# Designing a minibinder against Rickettsia O-linked GlcNAc transferase

The target was O-linked GlcNAc transferase from Rickettsia.

Target sequence, possibly one domain of the protein: MQHEISIKLEHSRYEAAIRNCEKSKELEPHDKAICLLYLGKYEEAINNLNKAIELNPNAASRYYNKGQCLYRLKRLEEAIEAYDNTISLRPRDAKSYNNKGKCLYELGRLEEARIALEKAVKLRPYYGIAKHNRNILIRKFGKQYRARVVL

Starting minibinder sequence: MKLYKFLHSIAAELMKKGEVKKLIDLYDEIFHNIEMDIEENKNPEELRELLKEVESQFKEKIKEFRKKNR

The predicted pose of the binder on its target:
């Protein structure tokens, strides 16, 4: 399955950005977690996201970013739960359905992956990443999935 | 503020490496994050200003890539 983006960046090439993130005591937990996520420090990012969720449990972005960290750590069931929390708060969030579908695909839960990816495409018809991921799934598992998908 | 400077640092490295797809994906994720926060905030004006600044930064980087061609 094609990945949308490599979020992990080479540590040594981003030394200044790392120092800025680590030095800033003024970053709120969510902003710090975003920095840590792009630096590939996923467990530290999750710690900060959990703090941010405690401060505002209705903020969808915290659950979404937690899902991304969990996905990078290959904690796939937990990532799905985080994306489901995002979807609960934002039922039309195409990116969360797409990312849930990627997790389901990697777990081998292929029918559920197809359903999630179809939802992402329906919500954002020009969301090319979700369409691409759905097409990969169709090719890998044959015509029976293809007959159920409107292309 | 500090998130904008951090983003600029990462984007600069992606520009230097010619990683256009990764640059687009980075900004797409940041736009998505800010938009979620705007929807959930009673006083989103700082977030709207941040979104405009990030959009301006993105447009500048893409224009630079198109001029240089890899």
């Amino acid at each position: 399955m094609q990945h949308e983006i490599s979020i992990k960046l080479e540590h040594s090439r981003y030394e200044a950005a790392i120092r800025n993130c680590e030095k800033s005591k003024e970053l709120e937990p969510h902003d710090k977690a975003i920095c840590l996520l792009y630096l590939g420090k996923y467990e530290e990012a999750i710690n900060n996201l959990n703090k941010a969720i405690e401060l505002n449990p209705n903020a969808a972005s915290r659950y979404y970013n937690k899902g991304q960290c969990l996905y990078r750590l290959k904690r796939l069931e937990e990532a799905i739960e985080a994306y489901d929390n995002t979807i609960s708060l934002r039922p039309r969030d195409a990116k969360s359905y797409n990312n849930k579908g990627k997790c389901l695909y990697e777990l081998g839960r292929l029918e559920e992956a197809r359903i999630a990816l179809e939802k992402a495409v329906k919500l954002r018809p020009y969301y090319g990443i979700a369409k691409h991921n759905r097409n990969i799934l169709i090719r890998k598992f044959g015509k029976q999935y293809r007959a159920r998908v409107v292309l | 503020m500090k998130l904008y400077k951090f983003l600029h640092s990462i984007a600069a490295e992606l520009m230097k490496k010619g990683e256009v797809k990764k640059l687009i994906d980075l900004y797409d994720e940041i736009f998505h994050n800010i938009e979620m926060d705007i929807e959930e905030n009673k006083n989103p004006e700082e977030l709207r200003e941040l979104l405009k600044e990030v959009e301006s930064q993105f447009k500048e980087k893409i224009k630079e890539f198109r001029k240089k061609n890899r």

All structures and binding effects here are model predictions, and experiments might show otherwise.

## Contacts along helices 1 and 2

The first variant combined K2N, I30H and M36R. Binder K2 had formed a salt bridge with target E26, I30 had no steady contact, and M36 lay against target A60, S61, Y64 and R90. With these mutations, the binder was predicted to bind far worse than the starting design, which remained the current lead. No reliable pose emerged. One possible cause was that arginine brought a positive charge next to target R90.

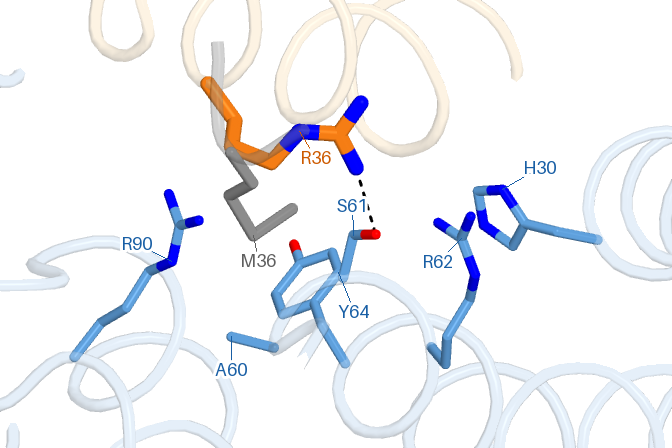
M36R near target A60, S61, Y64 and R90, with the old side chain gray, the new one orange and target residues blue. The close-ups each come from a single predicted structure, whose polar contacts are dashed; some don't hold up in repeat predictions, and the text doesn't count them.

The next variant carried D25G, N33R and E40N. Binder D25 had rested on target I5, N33 had hydrogen-bonded to target N65, and E40 had touched target A59 and bonded to the A60 backbone. Given these mutations, the binder was expected to bind far worse. It could not be placed with confidence. Glycine may have loosened helix 2, and the bulky arginine may not have fitted.

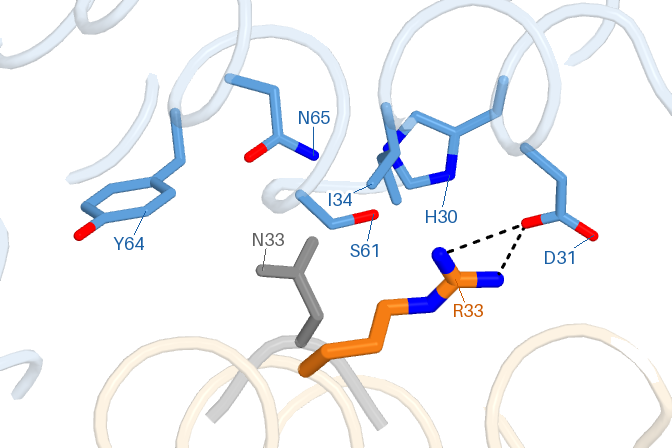
N33R among target H30, I34, S61, Y64 and N65.

L3W, D28W and E39W introduced three tryptophans. Binder L3 had packed against target D31 and I34, while D28 and E39 formed salt bridges with target K95 and R90, respectively. Versus the current lead, this variant was modelled as a much weaker binder. W3 kept the leucine's partners, W28 only grazed K95, W39 leaned on R90, and binder F6 lost contact with target Y38. Aromatic bulk apparently could not replace the two charge pairs.

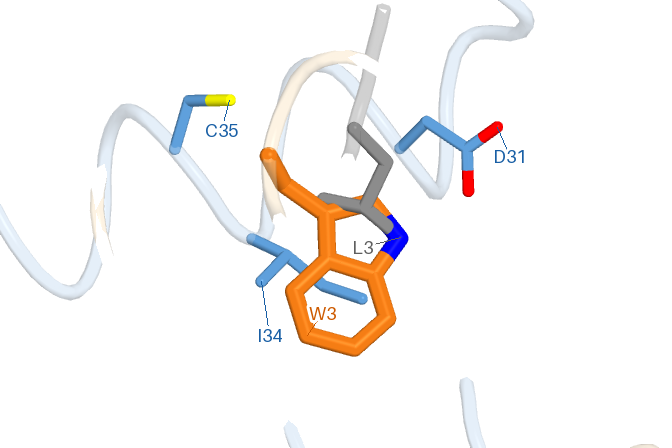
L3W beside target D31, I34 and C35.

Another variant combined E13Q, I30T, D37E and E39K. Binder E13 had only brushed target R13 and Y14, and I30 lacked a steady partner. D37 had bonded to target S61 and paired with target R62, and E39 with target R90. For predicted binding, the set was harmful. Q13 settled on Y14, T30 grazed target Y38 and binder E40 gained a hydrogen bond to S61. However, E37 approached the acidic target D31 and K39 lay against the basic R90, so repulsion may have outweighed those gains.

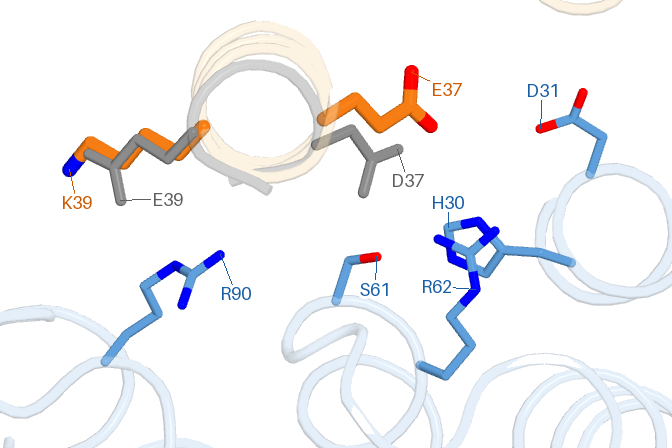
D37E and E39K with target H30, D31, S61, R62 and R90.

D25L, L26E and E39L altered binder residues that had contacted target I5, Y38 and R90, respectively. Their predicted effect on binding, judged against the current lead, was a large reduction. The model found no dependable arrangement. Plausibly, glutamate was a poor neighbor for the ring of Y38, and leucine left R90 without a counter-charge.

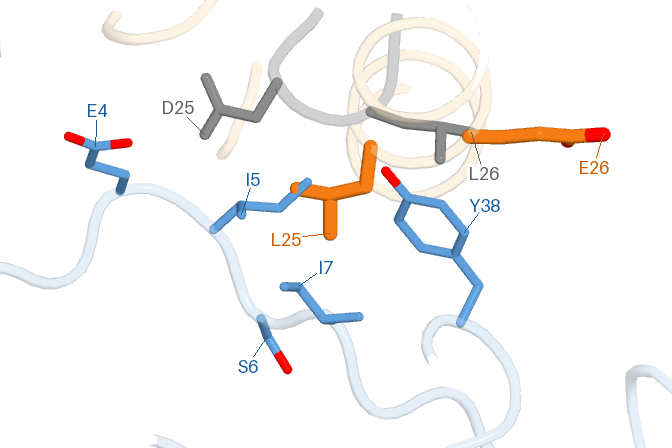
D25L and L26E laid onto the earlier design's pose, near target I5, I7 and Y38.

## Around target Y38 and Y64

F6L, H32D and M36I were tested together. Binder F6 had nestled among target C21, C35, Y38 and L39. H32 had packed against target Y64, D93 and K95 while hydrogen-bonding to D93, and M36 covered target A60, S61, Y64 and R90. Computationally, this variant bound far less favorably than the current lead. Its position was unresolved. Leucine may have underfilled the hydrophobic pocket, aspartate may have repelled D93, and isoleucine lacked methionine's reach.

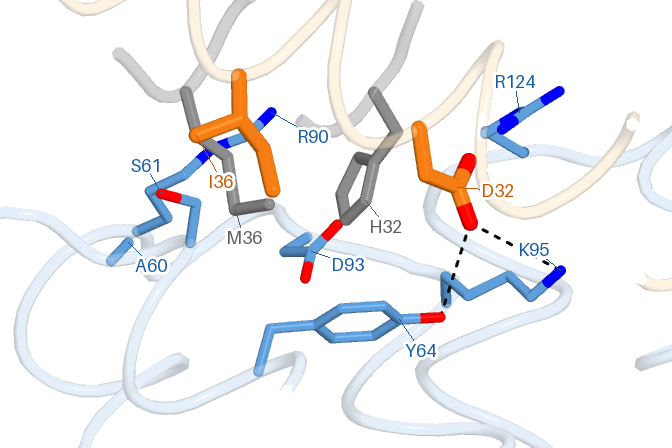
H32D and M36I near target S61, Y64, R90, D93 and K95.

K2P, I10L and E29Q came next. Binder K2 had paired with target E26, and I10 had touched target L9 and Y38. E29 had hydrogen-bonded to target Y64 and Q68 and formed a salt bridge with target K95. With these mutations, binding was expected to be worse. P2 rested on target L27 and L10 on target Y14 and Y38, while Q29 retained only the bond to Q68. Losing the links to Y64 and K95 was a likely cost, though it was not tested alone.

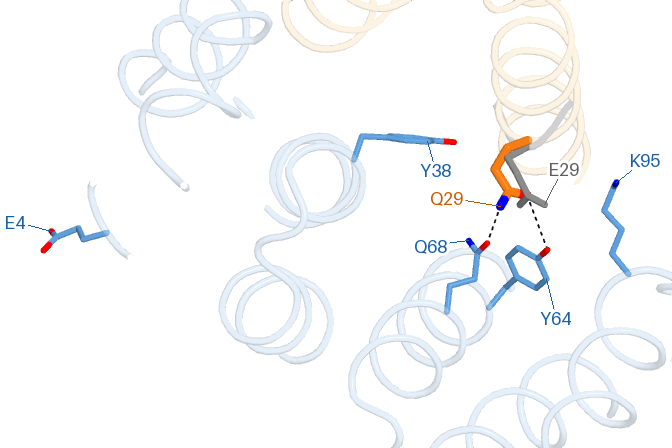
E29Q with target Y38, Y64, Q68 and K95.

F6A, L26R, E29A and E40L replaced four contacting residues. Binder F6 and L26 had both packed on target Y38, E29 had linked target Y64, Q68 and K95, and E40 had bonded to the target A60 backbone. So altered, the binder was predicted to bind far worse. No trustworthy complex was obtained, perhaps because hydrophobic packing and polar anchors were removed together.

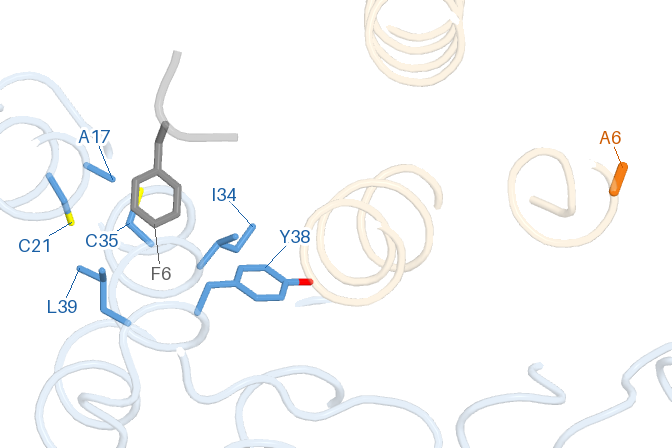
F6A laid onto the earlier design's pose, among target C21, C35, Y38 and L39.

## The N-terminus, helix 3 and position 25

M1H and F65L changed two binder residues with no steady target contact. Versus the current lead, this variant was predicted to be the stronger binder, and it took over as lead. Neither new residue engaged the target, but binder S9 and E13 gained hydrogen bonds with target Y14. Helix 1 may have settled differently, although the contacts did not show how either mutation would cause that.

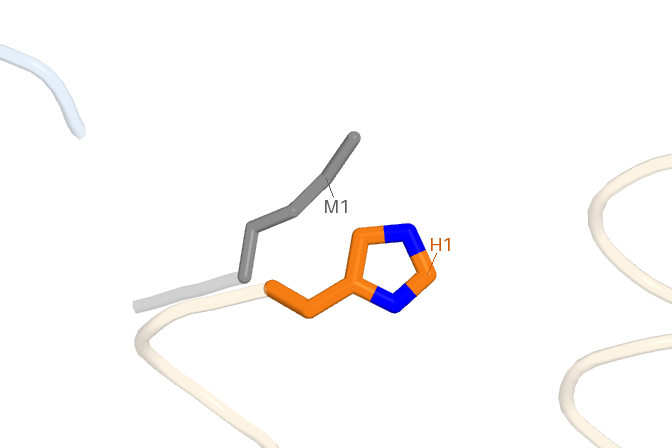
M1H, with no target residue close enough to be drawn.

K2P, M15F and D25E were added to this background. Binder K2 had paired with target E26, M15 had no regular partner, and D25 now only skimmed target I129. For predicted binding, the combination was beneficial, and it became the current lead. P2 packed against target L27 and E25 against target I5, while F15 made no lasting contact. The added packing may have helped, and the salt bridge to E26 appeared dispensable.

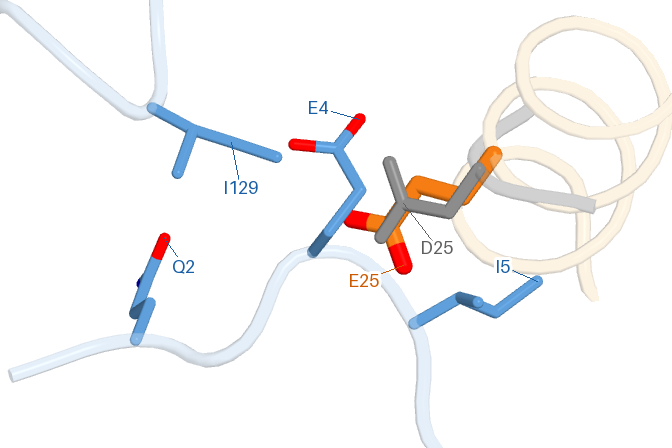
D25E near target E4, I5 and I129.

E25D restored the aspartate, alongside K61Y and E64K. Binder E25 had lain on target I5, whereas K61 and E64, in helix 3, had no steady contacts. The computed effect on binding was roughly neutral, and the current lead was retained. D25 still reached I5 and the helix 3 residues stayed unengaged, although binder L26 lost contact with target I7. Either acid therefore seemed acceptable at position 25.

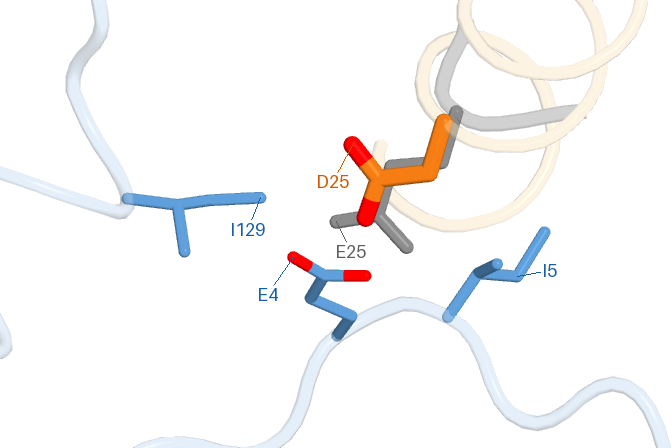
E25D beside target E4, I5 and I129.

## The binding faces of helices 1 and 2

E29W was paired with M36Q. Binder E29 had bonded to target Y64, Q68 and K95, despite lying near the acidic target E4, and M36 had packed on target A60, S61, Y64 and R90. Computationally, the variant compared very unfavorably with the current lead. No convincing pose was found. Tryptophan presumably could not reproduce the glutamate's network, and glutamine was probably too polar to stand in for methionine.

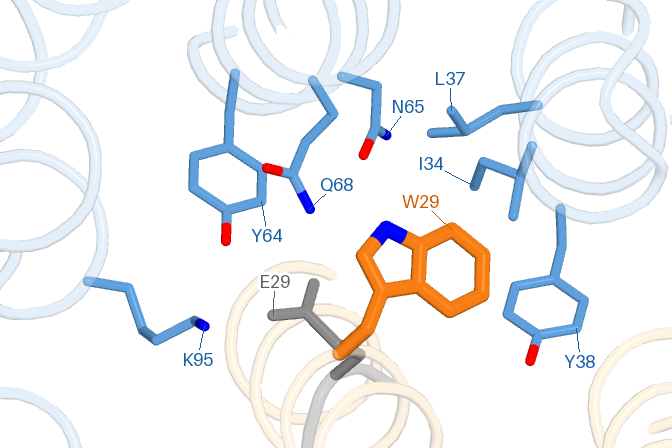
E29W among target Y38, Y64, N65, Q68 and K95.

I10L, L26F, D37M and K61N were then combined. Binder I10 had touched target I7, L9 and Y38, and L26 had touched target I5, I7 and Y38. D37 had bonded to target S61 and R62, while K61 had no steady partner. With these mutations, the binder was predicted to bind better, and all four entered the current lead.

L10 packed on target Y14, A17 and Y38, F26 on target I7 and Y38, and M37 on target H30 and I34, while N61 remained unengaged. Binder E40 picked up hydrogen bonds to S61. Better hydrophobic packing may have outweighed the losses, which included the R62 salt bridge and one between binder E13 and target R13. Because I10L, like K2P, had also appeared in the variant carrying E29Q, suspicion for that earlier decline fell further on the glutamine.

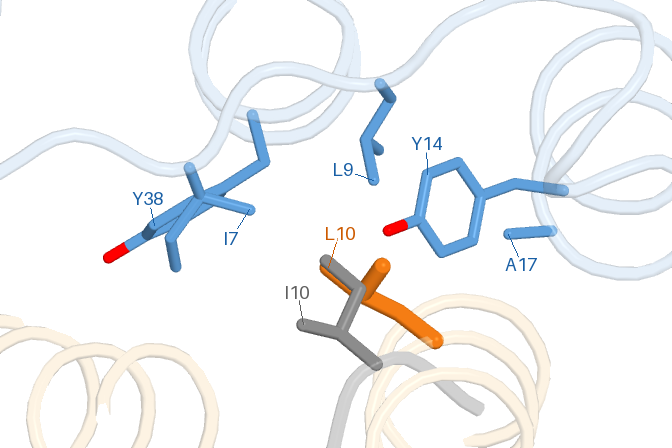
I10L with target I7, L9, Y14, A17 and Y38.

H8M, S9A and N33Q followed. Binder H8 had no steady contact, S9 had touched target A16 and hydrogen-bonded to target N20, and N33 had bonded to target N65. Given these mutations, the binder was predicted to bind worse, so they were not kept. The pose shifted, with A9 meeting target Y14, Q33 still bonding to N65 and M8 making no steady contact. Salt bridges formed to target R13 and R124, but binder K16 neared the like-charged R13 and M37 left target I34. Losing the serine hydroxyl may have let helix 1 slip.

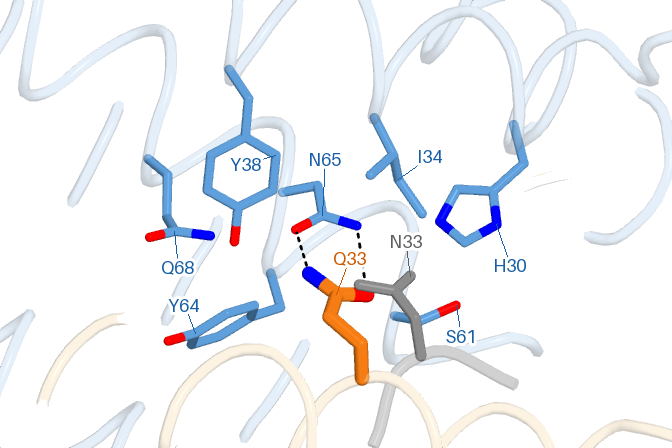
N33Q near target Y38, Y64, N65 and Q68.

Another variant carried L14W, M36D and E40D. Binder L14 had rested on target Y14, and M36 on target S61, Y64 and R90. E40 had touched target A59 and hydrogen-bonded to target A60 and S61. Versus the current lead, this was expected to be a much weaker binder. Its placement was uncertain. The short aspartates likely could neither cover Y64 nor reach the backbone at A60, and tryptophan may have crowded Y14.

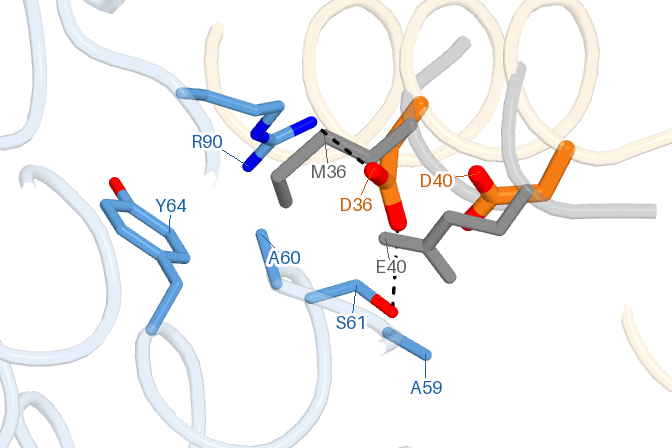
E40D and M36D with target A59, A60, S61, Y64 and R90.

S9T, M37L and E39Y were made together. Binder S9 had contacted target A16 and N20, M37 had spanned target H30 and I34, and E39 had paired with target R90. For predicted binding, the set was very harmful. T9 lost steady contact, L37 reached only H30 and Y39 merely grazed R90, although binder H32 gained packing on target D93. Three weakened contacts probably added up.

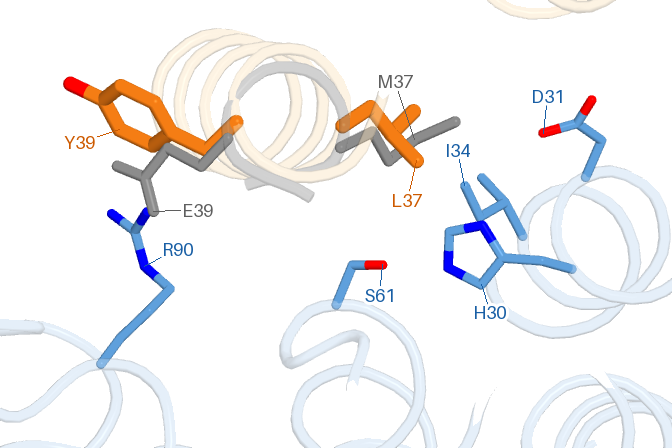
M37L and E39Y near target H30, I34 and R90.

## What the predictions favor

The best design carried M1H, K2P, I10L, M15F, D25E, L26F, D37M, K61N and F65L. It had a confidently modelled interface and was predicted to bind far better than the starting design.

Its sequence: HPLYKFLHSLAAELFKKGEVKKLIEFYDEIFHNIEMMIEENKNPEELRELLKEVESQFKENIKELRKKNR

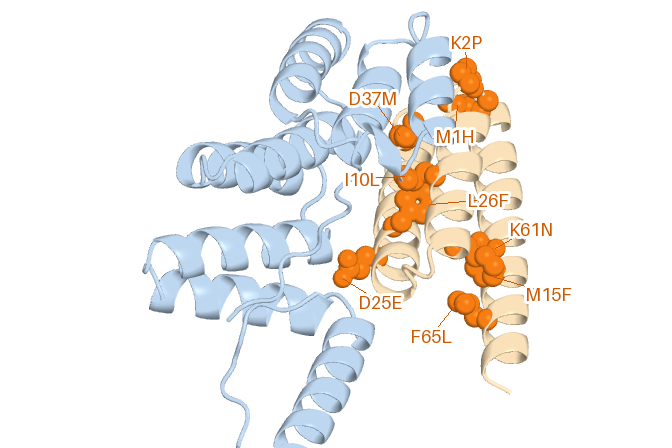
The final complex, with the target pale blue, the binder pale orange and side chains that differ from the start as orange spheres.

Every variant changed several residues, so preferences at single positions remained inferences. The predictions favored hydrophobic side chains around target Y38: binder F6 in the pocket with target C21, C35 and L39, supported by L10 and F26. They also favored long, flexible methionines at binder position 36, against target Y64, and at 37, against target H30 and I34.

The favored polar anchors were binder D28 and E29 for target K95, E39 for target R90, and E40 for target A60 and S61. Binder S9, H32 and N33 supplied hydrogen bonds to target N20, D93 and N65, respectively. Position 25 accepted either acid, and proline suited position 2.

The changes to avoid, all found in variants with weaker predicted binding, were shrinking F6, charging position 26, replacing M36 or S9, removing the acids at 28, 29 and 39, shortening E40, and placing like charges beside target D31, R90 or D93.